The target is an actinomycete reactive intermediate/imine deaminase: MTDRIAVSTTDAPPPAHTFSQGVRRGPFLQVSGQGPVDPATSEYLHAGDVKAQTIRTLQNVEAILAAGGATFDDVMMLRVYLTTRDDFGLMNEAYGEFVGARVASGVLPARTTVFTGLPREEMLVEIDALAVLA

The starting antibody Fv, numbered sequentially along its heavy (HC) and light (LC) chains, is: VH: EVQLVESGGGLVQPGGSLRLSCAASGFTSKYLEMHWVRQAPGKGLEWVAYIDEGWIFRSYADSVKGRFTISADTSKNTAYLQMNSLRAEDTAVYYCARDRGGSGVWMKYWGQGTLVTVSS VL: DIQMTQSPSSLSASVGDRVTITCRASQSSSIWLAWYQQKPGKAPKLLIYSAKKLQSGVPSRFSGSRSGTDFTLTISSLQPEDFATYYCQQVDFATATWTFGQGTKVEIK

The two are predicted to dock like this:
């Protein structure tokens, strides 16, 4: 049985509390839900701007993927959490641009999108990822 | 600018209680987060407790669990440390400290401290 | 609880010297470490966070590094205002606790 290891990088924000940035076992890498947080300052960025928040959030996901040896081409599933349907179109624009540019194979990850409350009022979006390395 | 001001320190007998306050100003976040760190005279720093209202989270050092309770009042932008069953080894300068924002991992801002003396 | 062991507990140095302070964590897996400076009668001041990142307003003569469980604070050329006590501090996300090292007092020779 391959050991389960924590994946850590200072290129993404520290975990908020009692969880890992990412967890890897064998080819599986789970990235914890990320928000629009500055890795250097831990500040929540781009209040009111879901497009900019989506990009910052995906950049944090990307940093953890990289620390675990993965790229977006390895991502099987992205889960997107929004606080309001009003932001759906703008999130889709930012998501499509960012993820599309990073999937060289042309096979996009599976996706689930839901509307829900998030831990901080300034968070408009949260994204987690499951990757499977070859 | 950013300021943290502790208050409520003083002289108290062993077994007594005391409540410390940490008033925060210059932060724009709706949610309060705060560490308490203490330093006994002539000794090093010891982390005591943490609260994050945004994540509804609290944690305590083993040395104070069951005796100290951290809390916050967002409307007053103030964190509190309720200290019960005080012991001589709790004698220290108590600082509050916090990060600029986010999860409160780093202690970027510090108050100037309030002295708690526990003796008979 | 992660224990932090700082060495040395004190040192004497002259202005211009290169100073190195080491902090060893009891467990090997954490990258989440900070360094603080404290002068007598004052609150601590953050110097380095995330093992290597320099806090805003801190002179570039301060640097941090990591090798396994060993973390190092280096002052490349000691200045008169650098005589102080230095603490490392690590967070353990598994227990949500913060732990300071014992401190290193840097004194004028």
């Amino acid at each position: 049985m391959t050991d389960r290891i924590a994946v850590s990088t200072t290129d993404a924000p520290p975990p908020a509390h009692t969880f890992s940035q990412g967890v890897r076992r064998g080819p599986f890498l789970q990235v914890s839900g990320q928000g629009p947080v500055d890795p250097a300052t831990s500040e929540y960025l781009h209040a009111g701007d879901v497009k900019a928040q989506t990009i910052r959030t995906l950049q944090n996901v990307e940093a953890i993927l990289a620390a675990g040896g993965a790229t977006f081409d390895d991502v099987m599933m992205l889960r997107v959490y929004l606080t309001t349907r009003d932001d759906f179109g703008l999130m889709n624009e930012a998501y499509g641009e960012f993820v599309g540019a990073r999937v060289a194979s042309g096979v996009l990850p599976a996706r689930t999108t839901v509307f829900t409350g998030l831990p901080r009022e300034e968070m408009l979006v949260e994204i987690d990822a499951l990757a499977v390395l070859a | 600018e950013v300021q943290l001001v502790e208050s409520g320190g003083g002289l108290v007998q062993p077994g007594g209680s005391l409540r410390l306050s940490c008033a925060a100003s210059g932060f724009t976040s709706k949610y309060l987060e705060m560490h308490w760190v203490r330093q006994a005279p002539g000794k090093g720093l010891e982390w005591v407790a943490y609260i994050d209202e945004g994540w509804i989270f609290r944690s305590y050092a083993d040395s104070v669990k069951g005796r100290f309770t951290i809390s916050a009042d967002t409307s007053k932008n103030t964190a509190y440390l309720q200290m019960n069953s005080l012991r001589a080894e709790d004698t220290a300068v108590y600082y509050c400290a916090r990060d600029r924002g986010g999860s409160g991992v780093w202690m970027k801002y510090w108050g100037q401290g309030t002295l708690v003396t526990v003796s008979s | 609880d992660i224990q932090m062991t700082q060495s040395p507990s004190s040192l004497s140095a002259s202005v211009g010297d290169r100073v190195t302070i080491t902090c060893r964590a009891s467990q090997s897996s954490s990258i989440w470490l900070a360094w603080y400076q404290q002068k007598p009668g004052k609150a601590p001041k953050l110097l380095i966070y995330s093992a290597k990142k320099l806090q805003s307003g801190v002179p570039s003569r301060f640097s941090g590094s990591r090798s396994g469980t060993d973390f190092t604070l280096t002052i490349s050329s000691l200045q008169p205002e650098d005589f102080a006590t230095y603490y490392c501090q690590q967070v353990d996300f598994a227990t949500a606790t913060w732990t300071f090292g014992q401190g290193t007092k840097v004194e004028i020779k």

All structures and binding effects here are model predictions, and experiments might show otherwise.

## Design 1

HC R100K reduces predicted binding. In CDR-H3, lysine keeps both the packing and the salt bridge that arginine makes with target Glu43, so the contacts do not explain the loss. Arginine's broader charged group may fit better. The starting design remains the parent.

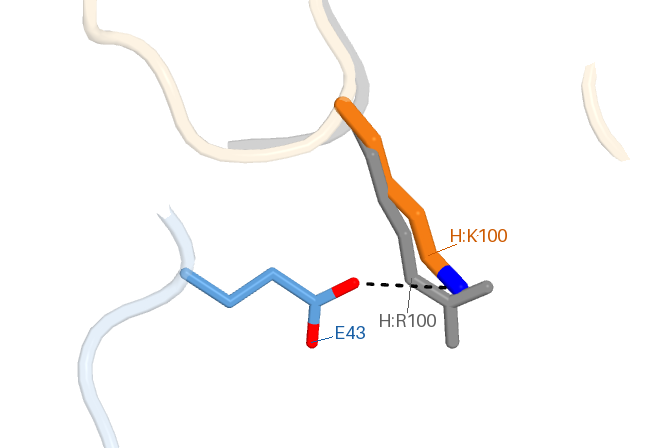
HC R100K beside target Glu43, with the old side chain gray, the new one orange and target residues blue, as in all close-ups. Each close-up shows one of several predicted models, with close polar atoms joined by dashes; the description keeps to bonds found in a majority of the models.

## Design 2

HC F57W + HC G101L + LC A96P sharply lowers predicted affinity. In the parent, HC Phe57 rests against target His17 and Thr18, while HC Gly101 and LC Ala96 only graze the surface. All three substitutions add bulk, but the mutant cannot be placed reliably and blame cannot be assigned.

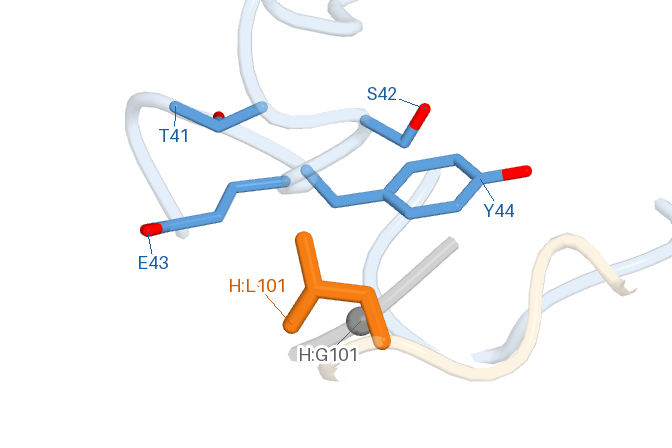
HC G101L with target Thr41, Ser42, Glu43 and Tyr44.

## Design 3

With HC W55E, the modelled interface deteriorates. The CDR-H2 tryptophan covers target Ala16, His17, Phe19 and Pro119, whereas glutamate finds no lasting partner. Neighboring HC Tyr50 also loses target His17. This largely nonpolar patch probably suits a broad ring better than a charge.

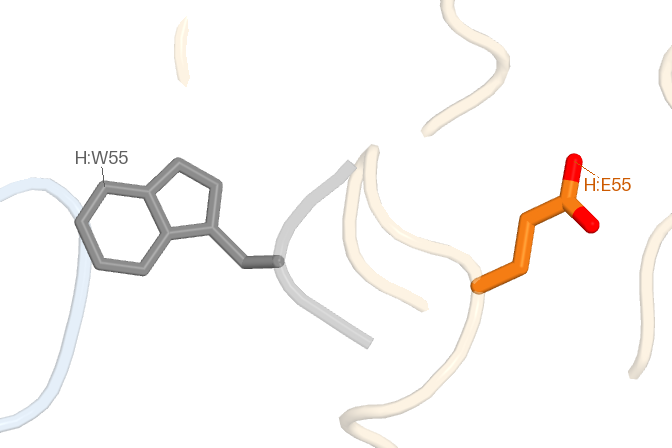
HC W55E, with the old binder laid onto the new pose and no target residue near enough to draw.

## Design 4

HC K30N + HC Y50F + HC G101P is predicted to destabilize the complex. HC Asn30 replaces a salt bridge to target Glu121 with a hydrogen bond, HC Phe50 still meets target His17, and HC Pro101 brushes target Arg120. HC Arg100 also loses its salt bridge to target Glu43. The lost charge pairs may matter, although HC Glu33 gains one with target Arg120.

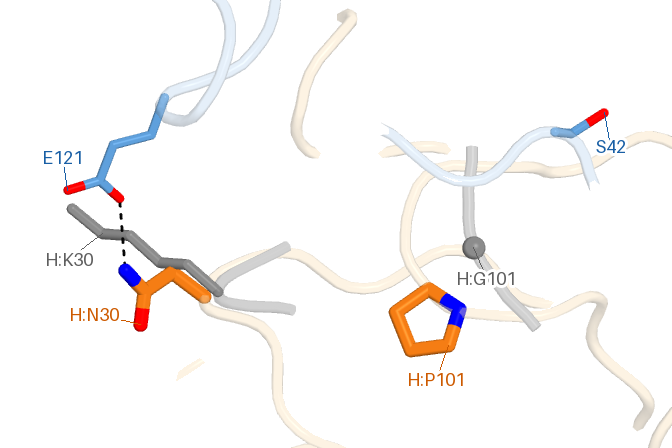
HC K30N + HC G101P with target Ser42 and Glu121.

## Design 5

HC G102P leaves predicted binding essentially unchanged and is not kept. Proline lacks an amide hydrogen, and glycine's backbone bond to target Ser42 gives way to packing against target Tyr44 and Arg120. HC Gly101 gains a backbone bond to target Thr41, while HC Tyr31 loses target Glu121. These exchanges appear to cancel.

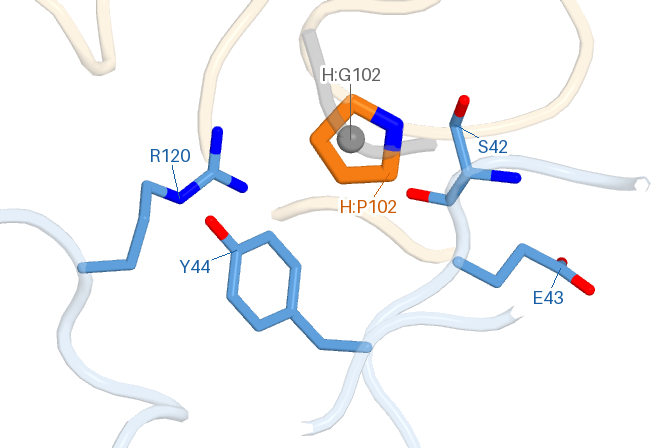
HC G102P with target Ser42, Glu43, Tyr44 and Arg120.

## Design 6

LC W32L brings a large predicted loss. The CDR-L1 tryptophan spans target Thr9, Thr10, Pro14, Pro15 and Gln21, and no dependable binding geometry emerges with leucine. Aromatic faces stack well against prolines, so a smaller aliphatic side chain probably cannot substitute.

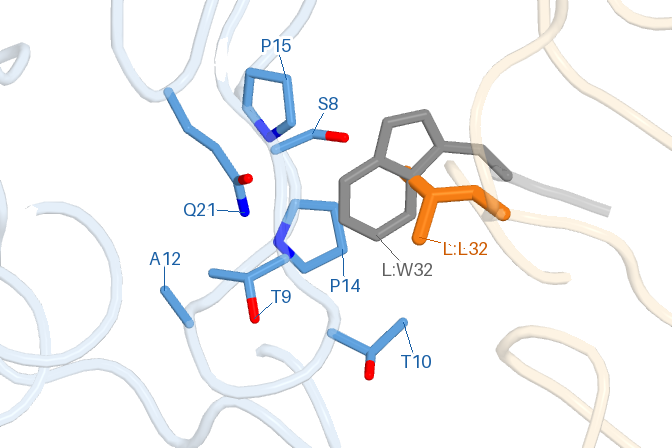
LC W32L with target Thr9, Thr10, Pro14, Pro15 and Gln21.

## Design 7

Predicted binding is greatly reduced by HC W55Q + HC S103N + LC F93L. The parent's HC Ser103 touches target Ala16, and LC Phe93 lies against target Pro15. The mutant's placement is uncertain. Removing HC Trp55 is a plausible contributor, given design 3, but no mutation is isolated.

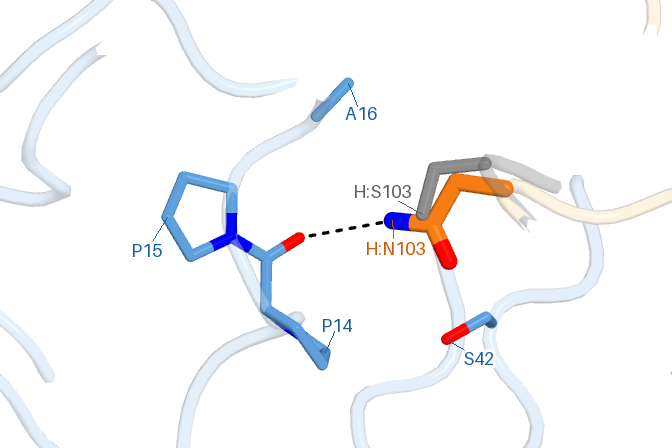
HC S103N with target Pro14, Pro15, Ala16 and Ser42.

## Design 8

Predicted affinity is lower with HC G101P alone. Glycine lightly contacts target Thr41 through Glu43, while proline holds no consistent contact. As in design 4, the salt bridge from HC Arg100 to target Glu43 disappears, and new salt bridges to target Arg120 do not compensate. Position 101 may need glycine's backbone freedom to orient its neighbor.

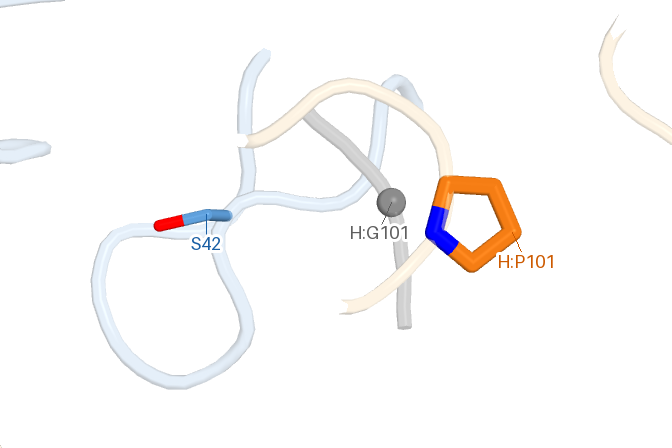
HC G101P beside target Ser42.

## Design 9

The modelled interface deteriorates badly with HC S29G + HC D99Y + LC F93L. The mutations remove the hydroxyl bonded to target Arg120, add bulk near target Thr41 and Ser42, and take an aromatic ring off target Pro15. With no trustworthy model of the complex, their effects cannot be separated.

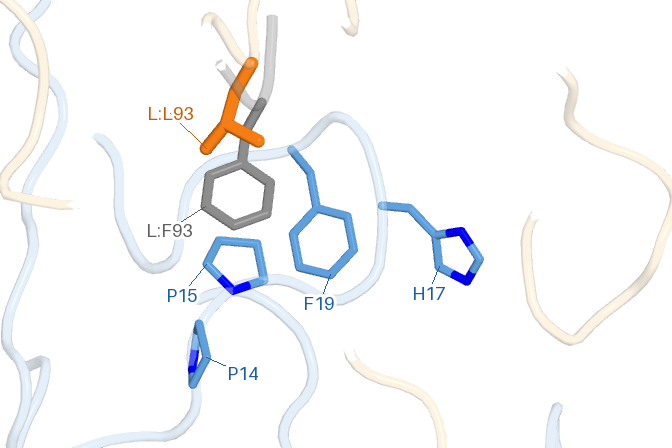
LC F93L with target Pro14, Pro15, His17 and Phe19.

## Design 10

HC G102P + HC S103A + LC I31P improves predicted binding and becomes the parent. HC Pro102 again meets target Tyr44 and Arg120. HC Ala103 leaves target Ala16 for Val37 and Ser42, restoring a backbone bond to Ser42. LC Pro31 retains only target Thr10, while LC Trp32 gains a hydrogen bond to target Ser8.

Since HC G102P alone was neutral, the gain seems to need at least one companion mutation. Recovering the backbone bond is one possible explanation.

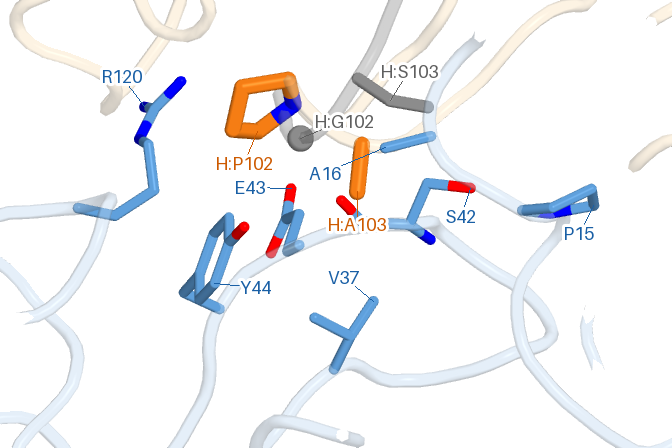
HC S103A + HC G102P with target Ala16, Val37, Ser42, Tyr44 and Arg120.

## Design 11

HC D52A gives a predicted loss against the new parent. The CDR-H2 aspartate sits against target His17 and hydrogen-bonds to it, and alanine does neither. The histidine appears to favor a polar partner among the surrounding aromatic rings.

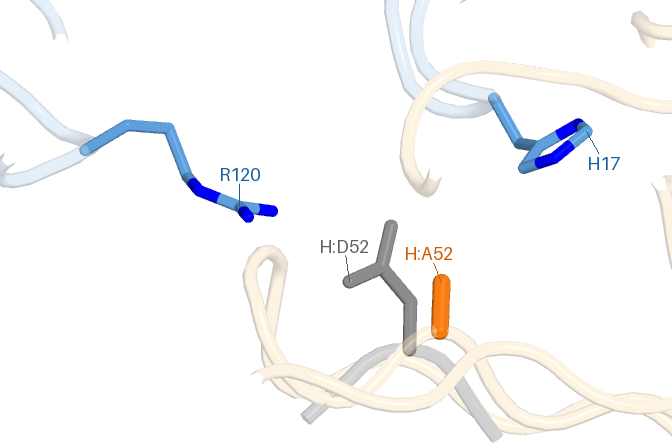
HC D52A with target His17 and Arg120.

## Design 12

HC D99N + HC K108W + LC P31H is predicted to destabilize the complex severely. HC Asn99 stays marginal, like the aspartate. HC Trp108 loses lysine's hydrogen bond to the target Ala40 backbone, and LC His31 contacts target Ser8 instead of Thr10. HC Ala103 also loses target Val37 and Ser42, suggesting that the combination unseats CDR-H3.

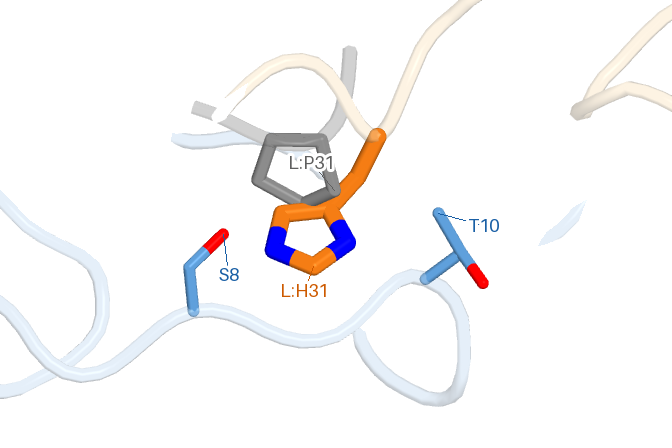
LC P31H with target Ser8 and Thr10.

## Design 13

Predicted affinity is much lower for HC S29Y + HC D99T + HC G104T. Tyrosine replaces the serine bonded to target Arg120, and branched threonines replace CDR-H3 residues that only skim the target near Ser42. Crowding or loop distortion is possible, but the modelled arrangement is too uncertain to tell.

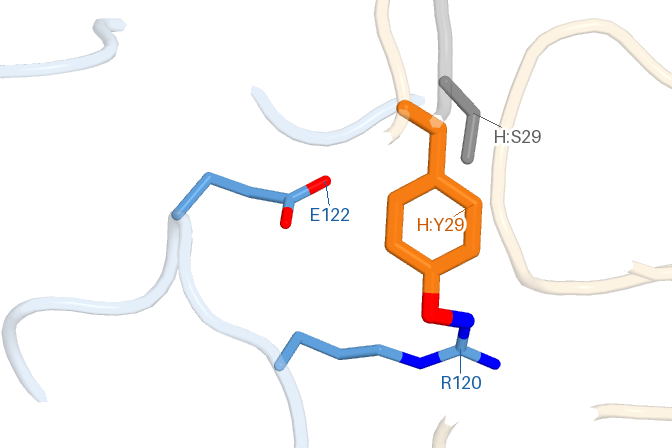
HC S29Y with target Arg120 and Glu122.

## Design 14

With LC S50T, predicted binding is reduced. Both residues lie against target Thr10 from CDR-L2, and HC Asp52 even gains a salt bridge to target Arg120. The contacts offer no clear reason for the decline.

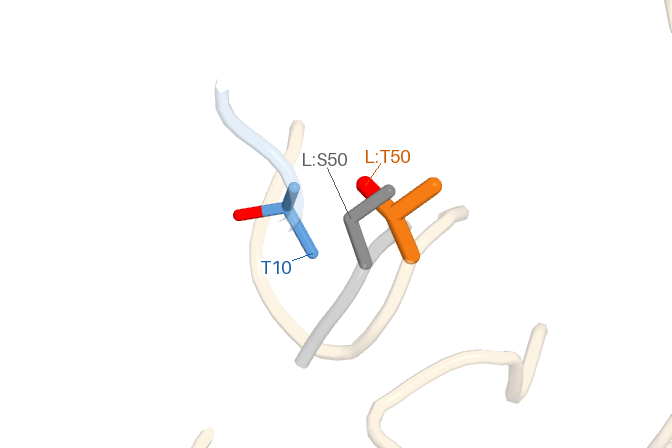
LC S50T beside target Thr10.

## Design 15

HC S29Q is predicted to stabilize the complex and is kept. In CDR-H1, serine's hydrogen bond to target Arg120 is exchanged for one from glutamine to the target Tyr44 backbone. The longer side chain probably reaches a less mobile partner, next to where CDR-H3 binds.

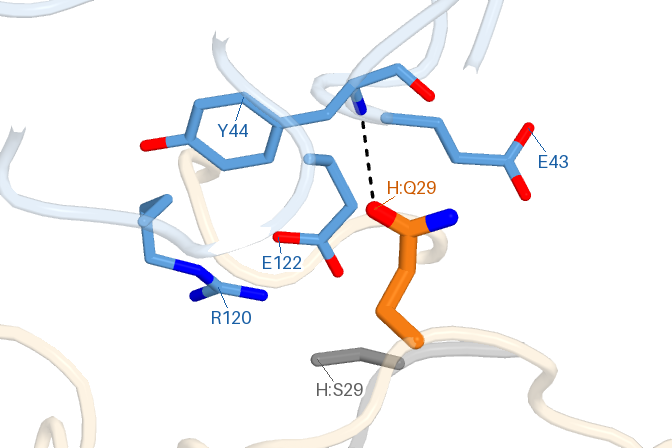
HC S29Q with target Glu43, Tyr44, Arg120 and Glu122.

## What the predictions favor

The best design, whose interface is modelled with moderate confidence, carries HC S29Q + HC G102P + HC S103A + LC I31P: VH: EVQLVESGGGLVQPGGSLRLSCAASGFTQKYLEMHWVRQAPGKGLEWVAYIDEGWIFRSYADSVKGRFTISADTSKNTAYLQMNSLRAEDTAVYYCARDRGPAGVWMKYWGQGTLVTVSS VL: DIQMTQSPSSLSASVGDRVTITCRASQSSSPWLAWYQQKPGKAPKLLIYSAKKLQSGVPSRFSGSRSGTDFTLTISSLQPEDFATYYCQQVDFATATWTFGQGTKVEIK

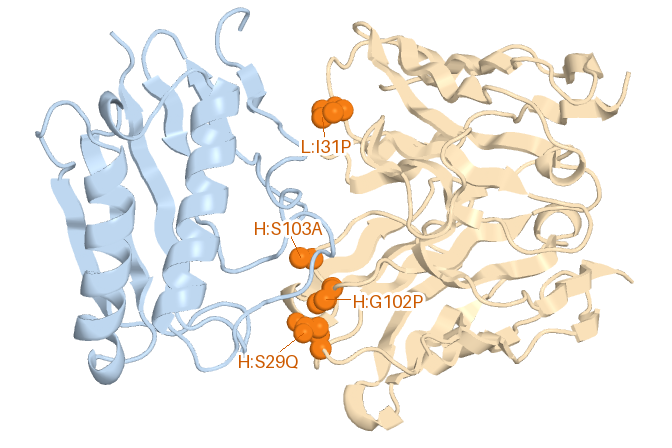
The final complex, with the target pale blue, the binder pale orange and the mutated side chains as orange spheres.

The predictions favor large aromatic side chains on the target's loops: LC Trp32 over Thr9, Thr10 and Pro14, and HC Trp55 over Ala16, His17, Phe19 and Pro119. They also favor a hydrogen-bonding aspartate at HC 52 for target His17, arginine at HC 100 for target Glu43, and serine over threonine at LC 50.

Along target Thr41 to Tyr44, backbone hydrogen bonds appear valuable. Flexible HC Gly101, followed by compact HC Pro102 and HC Ala103, fits this stretch, with HC Gln29 reaching in alongside. The proline and alanine are supported only as a group with LC Pro31.

The models argue against replacing either tryptophan with a smaller side chain, removing the HC 52 carboxylate or putting proline at HC 101. Every design altering HC Asp99 or LC Phe93 suffers a large predicted loss, but neither is mutated alone, so their importance remains uncertain.